# A nanobody against a winged helix-turn-helix protein

The starting design was a 113-residue nanobody set against a largely helical surface of an ArnR1-like winged helix-turn-helix domain-containing protein. Every structure and every change in binding described here came from computation, not experiment. Residues are numbered sequentially along each chain, without an antibody numbering scheme.

Target sequence: MLQLKEKLHLILKCISTDSMAKLKDMDRTLPLIEHLLFHGFIKELQDEYQEKKYEITDKGIKMLKNIEK

Starting design: QVQLQESGGGLVQPGGSLRLSCAASGTISSFDAYGWYRQAPGKERELVASIFDGVFAAYAESVEGRFTISRDNVKNTLYLQMNSLKPEDTAMYYCRDVLYMSWGQGTQVTVSS

The two are predicted to dock like this:
Amino acid sequence: MLQLKEKLHLILKCISTDSMAKLKDMDRTLPLIEHLLFHGFIKELQDEYQEKKYEITDKGIKMLKNIEK
Amino acid sequence: QVQLQESGGGLVQPGGSLRLSCAASGTISSFDAYGWYRQAPGKERELVASIFDGVFAAYAESVEGRFTISRDNVKNTLYLQMNSLKPEDTAMYYCRDVLYMSWGQGTQVTVSS
């Protein structure tokens, strides 16, 4: 069972490598993505090709560094 | 595993304040995330406040500056302080652990003159 910190790291790695397909097999990732968007820790990129893509924001990077201490 | 119980709702006049509580029982992780949602009659349930690790808080635009989410780690209790209440804030309010999808019965907030 992954802790929230571990899930956050995996989700953000998948976002940074454009490997979102791996996330759909993970338990309960959609609610966490919803809250990450709500906080502004990630943002949805404009989709010219009808694919959802996300990017970590500076605020999200700061949050990760704070919880990693 | 974690069970959440909402309380603190009631009837209040516009401009008034309420503090909602969400008591947790069971095992709580060292890092956590919670949200408050609300559902008004005839509307979809919406996320209004979220808190990560007891310190990173965010709010819907409609409640920013009026609502404050907080967590007391000693009491294992999540709070929503609601100030400057408006009739539009009338709804059933629910708290939720971000990783768990079960809903409780909620607590009713009614803002009316």

The nanobody gathered around the target helix bearing H35, F38 and H39. Its framework residue Y37 hydrogen-bonded to H35, while its L47 and A60 rested against F38. In CDR2, S50 hydrogen-bonded to both histidines, and F52 and F56 met the target's F41. F31 of CDR1 and L99 of CDR3 lay against L4, near the target's N-terminus. Each new design was made from the best so far, the incumbent, and compared with it.

## The histidine helix and the N-terminal edge

The first design changed A to L at position 33 in CDR1 and F to S at position 56 in CDR2. The alanine had grazed target L4, and the phenylalanine had covered target F41, M63 and N66. Predicted affinity went up, and both substitutions were carried forward. L33 lay against target L4 and H35, and S56 hydrogen-bonded to target H39, although binder F52 drew away from target L32 and L36. Either the fuller packing at 33 or the new polar bond could have supplied the gain.

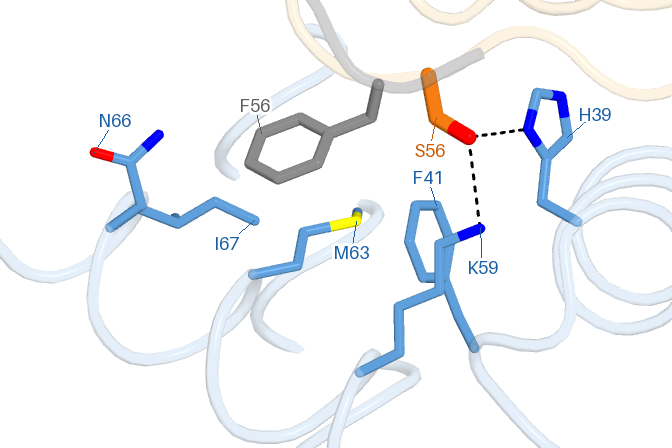
F to S at position 56 near target H39, F41, M63 and N66, with the old side chain gray, the new one orange and target residues blue. These views use one predicted model apiece and draw its polar contacts as dashes; a bond that most other predictions lack is treated as absent in the text.

Next came L to N at position 99 in CDR3, where leucine touched target L4 and the backbone hydrogen-bonded to target R28. The prediction judged this inconsequential, and the incumbent stayed. Asparagine kept both contacts and added a hydrogen bond to target K7, while binder L33 lost touch with L4. The new bond may only have repaid the cost of taking polar groups out of water.

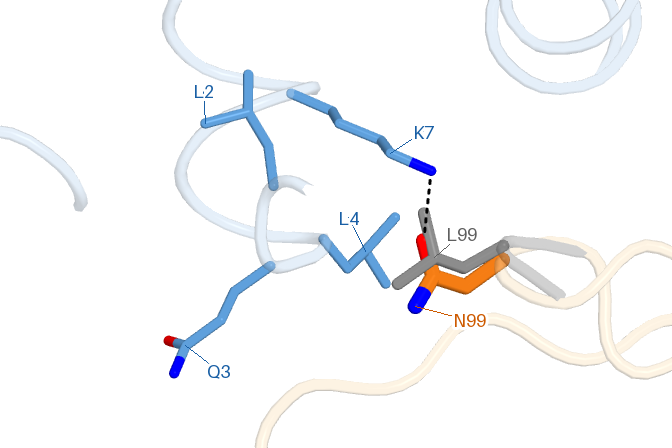
L to N at position 99, beside target L4 and K7.

In CDR2, S to G at position 50 was paired with I to V at position 51. The serine had hydrogen-bonded to target H35 and H39 and touched F38, whereas the isoleucine only brushed H39. The binder carrying this pair was predicted to underperform the incumbent. G50 retained just a backbone hydrogen bond to H39, and V51 remained peripheral, making the lost serine side chain the likelier cause.

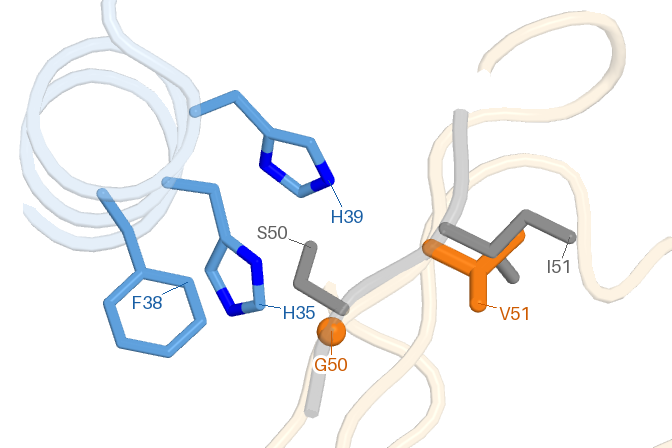
S to G at position 50 and I to V at position 51, with target H35, F38 and H39.

Another design changed Y to W at position 34 in CDR1 and Y to F at position 100 in CDR3. The former tyrosine had scarcely reached target H35, and the latter had leaned on target M1. Computed affinity was essentially flat, and neither substitution was kept. The new rings made the same contacts as the old, suggesting that neither hydroxyl contributed much.

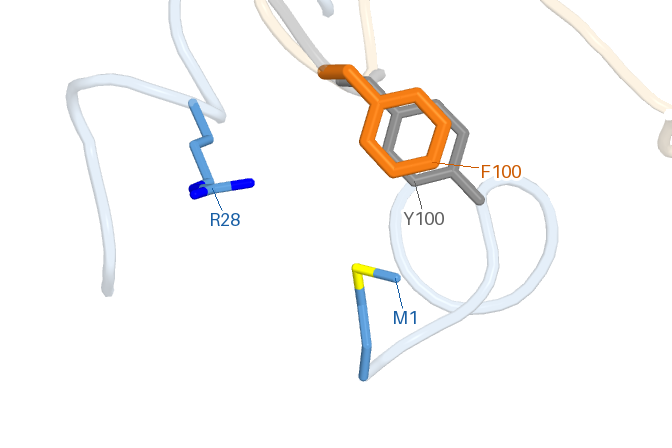
Y to F at position 100, near target M1 and R28.

## CDR3 and the patch around target F41

A to H at position 57 in CDR2 came together with R to W at position 96 in CDR3. The alanine had lain at the fringe of target H39, and the arginine had rested on target P31. The computed verdict was severely detrimental. No reliable bound arrangement emerged, so contacts could not explain the loss or assign it to either substitution.

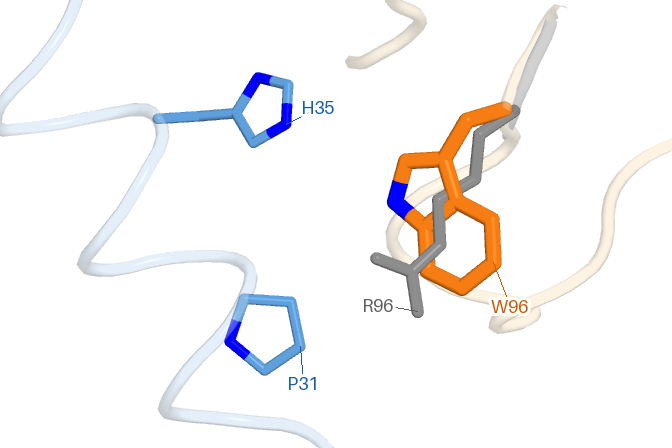
R to W at position 96, with the variant laid onto the incumbent's pose near target P31 and H35.

V to W at position 55 enlarged a CDR2 residue that only skimmed target F41. With this substitution the binder was expected roughly to match the incumbent, which remained in place. Tryptophan spread over target F41, M63 and N66, the patch once covered by binder F56. Covering it with a large ring apparently offered little net benefit.

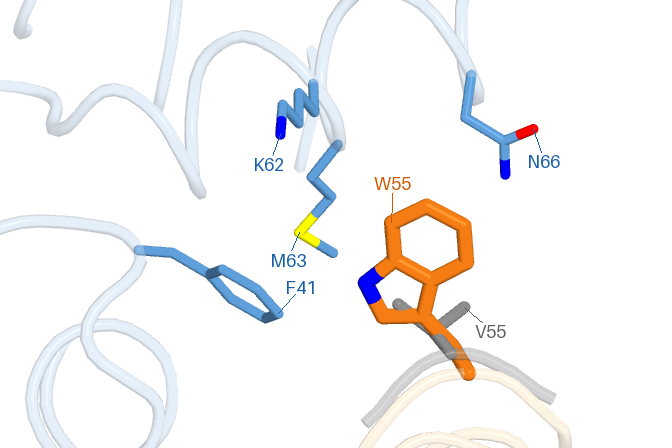
V to W at position 55, beside target F41, K62, M63 and N66.

M to Q at position 101 replaced a CDR3 side chain lying against target R28. Predicted affinity stayed about level, and methionine was retained. Glutamine touched the same arginine, so this contact seemed to accept a flexible side chain whether polar or not.

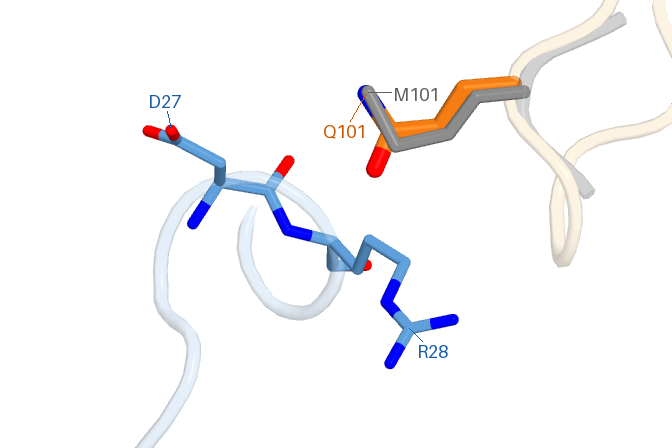
M to Q at position 101, near target D27 and R28.

The following design made two CDR2 substitutions, F to T at position 52 and S to D at position 56. The phenylalanine had contacted target L8, H35, H39 and F41, and the serine had hydrogen-bonded to H39. The pair was predicted to be detrimental. D56 kept that bond, touched H39 and F41, and formed a salt bridge with target K59. However, T52 reached only H39, and binder S50 lost its backbone hydrogen bond. The salt bridge plausibly failed to offset the lost nonpolar packing, though the two effects were not separated.

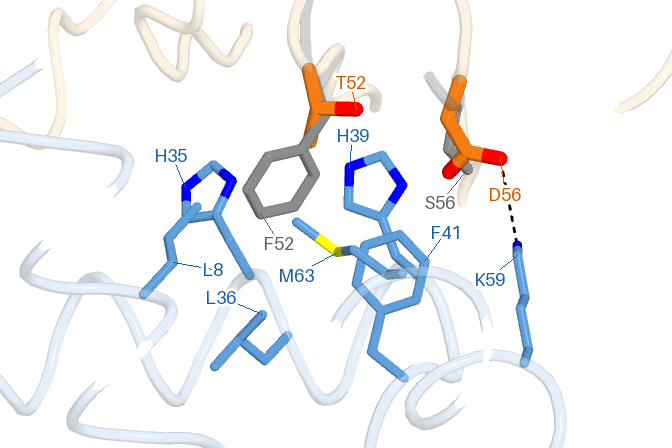
F to T at position 52 and S to D at position 56, among target L8, H35, H39, F41 and K59.

R to G at position 96 removed the CDR3 side chain that met target P31. The resulting binder was predicted to fall far short of the incumbent. It could not be placed on the target with confidence. Since this substitution stood alone, the arginine appeared to matter beyond its modest contact, perhaps by supporting a loop shape that flexible glycine could not hold. Its loss might also have accounted for the earlier result with tryptophan.

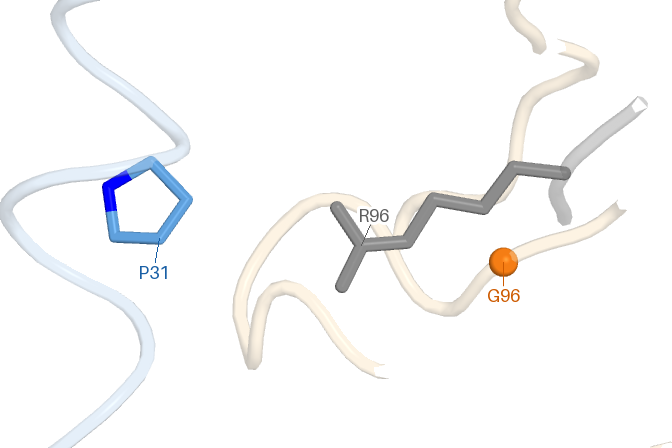
R to G at position 96, beside target P31.

## Around target H35 and F38

S to A at position 50 deleted the CDR2 hydroxyl that bonded to target H35 and H39. Modelled affinity went down. Alanine still touched target F38 and H39, but the hydrogen bonds were gone. Together with the glycine design, this suggested that the histidines needed a polar partner here, as their ring nitrogens can donate or accept hydrogen bonds.

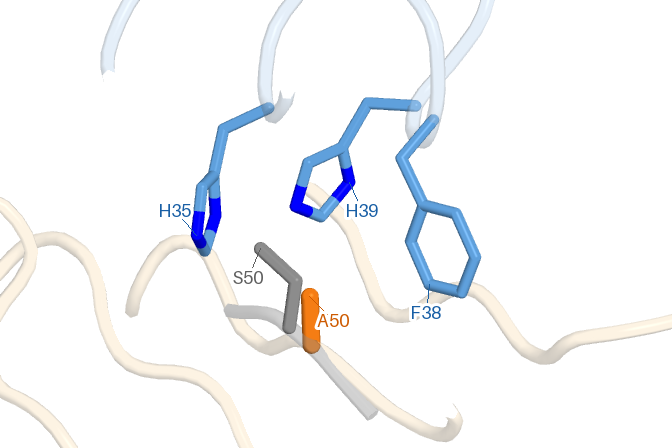
S to A at position 50, facing target H35, F38 and H39.

G to Y at position 35 altered a CDR1 residue in marginal contact with target H35. The prediction rated it strongly detrimental. There was no trustworthy complex from which to read contacts, but a large ring may have found no room where the binder had carried no side chain.

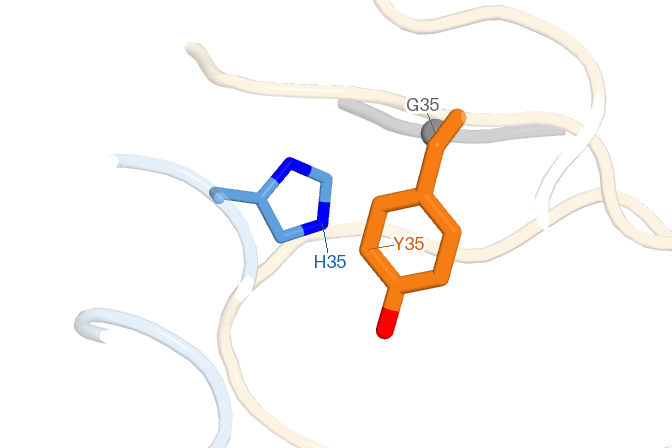
G to Y at binder position 35, near target H35.

L to V at position 33 in CDR1 was combined with Y to F at position 59 in CDR2. The leucine had touched target L4 and H35, while the tyrosine hardly met target F38. This binder was expected to bind less well than the incumbent. V33 kept both contacts and added target L32, and F59 stayed marginal, but binder L99 and Y100 parted from target L4 and M1, respectively. With contacts both gained and lost, the structure gave no clear explanation.

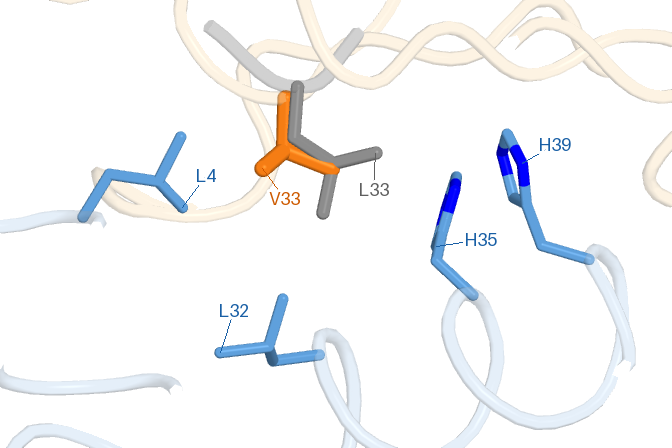
L to V at position 33, among target L4, L32, H35 and H39.

## The loops facing target L4 and H39

In CDR3, V to S at position 98 accompanied L to Y at position 99. The valine had nestled against target P31, L32 and H35, and the leucine against target L4. Predicted affinity barely moved, and the pair was set aside. S98 hydrogen-bonded to H35, while Y99 contacted target M1, L4, K7 and L32 and bonded to the backbone of L2. Meanwhile, target H39 lost its hydrogen bonds with binder S56 and the backbone of S50, which may have cancelled those gains.

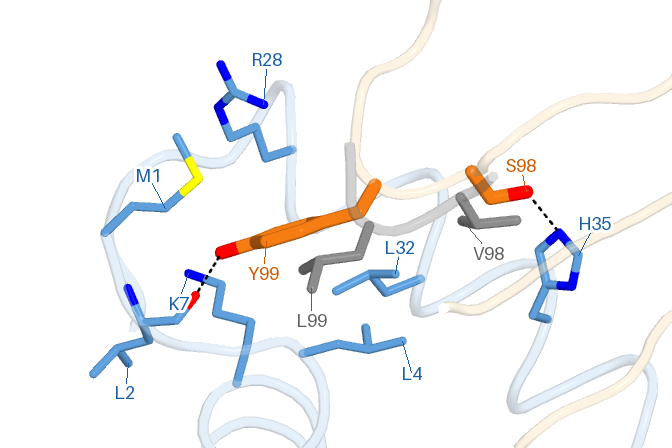
V to S at position 98 and L to Y at position 99, with target M1, L2, L4, K7, L32 and H35.

A further design joined S to R at position 56 with L to I at position 99. The serine had bonded to target H39, and the leucine had touched target L4 while its backbone bonded to target R28. The computed effect was highly detrimental. No dependable pose was found, leaving the cause open. Arginine near the target's positively charged K59 was one possibility, and branching close to the CDR3 backbone was another.

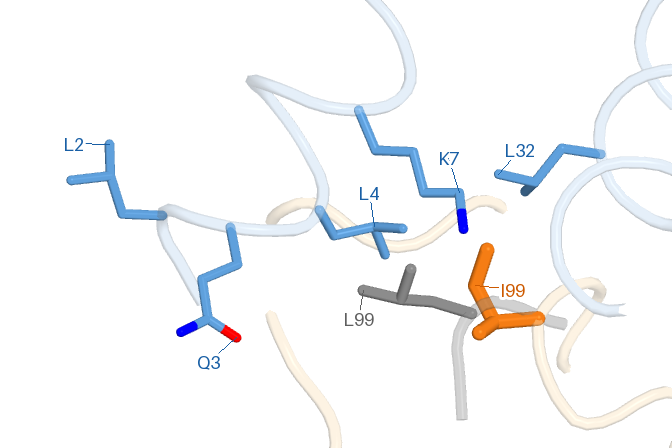
L to I at position 99, near target Q3, L4, K7 and L32.

L to F at position 99 was then made alone, again replacing the leucine beside target L4. The binder carrying it was predicted to outperform the incumbent and took its place. Phenylalanine lay against target Q3, L4, K7 and R28 and preserved the backbone bond to R28. Its broad ring probably made better use of this surface, including the nonpolar stems of the lysine and arginine. Tyrosine's earlier neutral result could have reflected its hydroxyl or the accompanying substitution at 98.

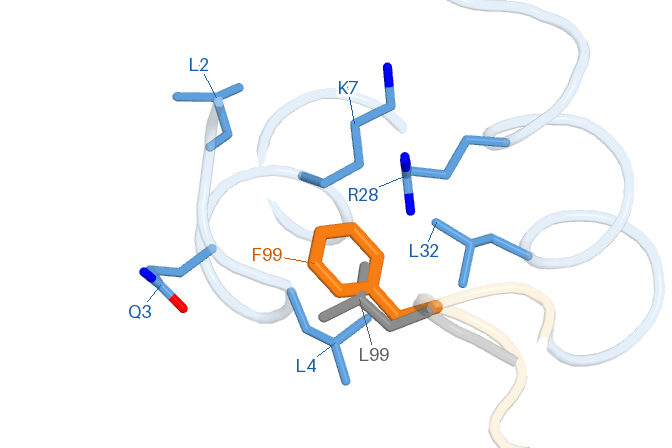
L to F at position 99, among target Q3, L4, K7 and R28.

On this incumbent, D to A at position 32 in CDR1 was combined with F to I at position 52 in CDR2. The aspartate had only grazed target L4, and the phenylalanine had contacted target L8, H39, F41 and M63. Predicted affinity rose, and both substitutions were kept. A32 remained peripheral, I52 touched H39 and F41, and binder V55 now reached M63. These contacts did not readily explain the gain, which might have come from removing a charge or from a better-seated CDR2.

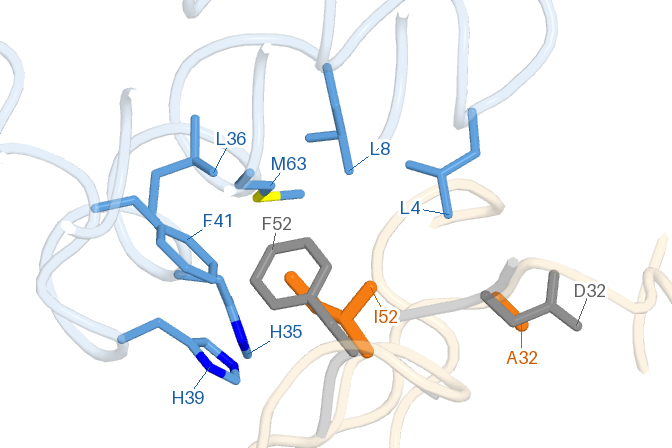
D to A at position 32 and F to I at position 52, with target L4, L8, H39, F41 and M63.

## The interface as a whole

That design was the best overall and was predicted to bind far better than the start, in a confidently modelled complex. It differed from the starting nanobody in carrying A32, L33, I52, S56 and F99.

Final design: QVQLQESGGGLVQPGGSLRLSCAASGTISSFALYGWYRQAPGKERELVASIIDGVSAAYAESVEGRFTISRDNVKNTLYLQMNSLKPEDTAMYYCRDVFYMSWGQGTQVTVSS

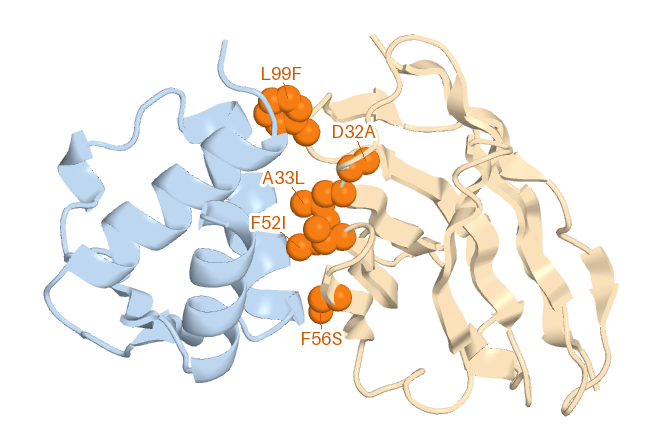
The final complex, with the target pale blue, the binder pale orange and the side chains that differ from the start as orange spheres.

The predictions favored a binder that offered hydrogen bonds to target H35 and H39 and surrounded them with nonpolar packing. Binder S50 was the best-supported polar partner, joined in the model by Y37 and S56, while L47, A58 and A60 covered target F38. At the target's N-terminal edge, binder F31 met L4, and phenylalanine at 99 gave the only gain traced to a single substitution. L33 with S56, and A32 with I52, were favored as pairs. Position 52 seemed to need a substantial hydrophobic side chain, though not necessarily a ring.

The predictions also favored keeping binder R96 and G35, and tolerated the substitutions tried at 34, 55, 100 and 101. They disfavored losing the hydroxyl at 50 or adding a bulky ring at 35. Designs with a charge at 56 or valine at 33 also fared worse, although each carried a second substitution. Extra contacts around the rim did not reliably improve predicted binding, particularly when hydrogen bonds to the central histidines were lost along the way.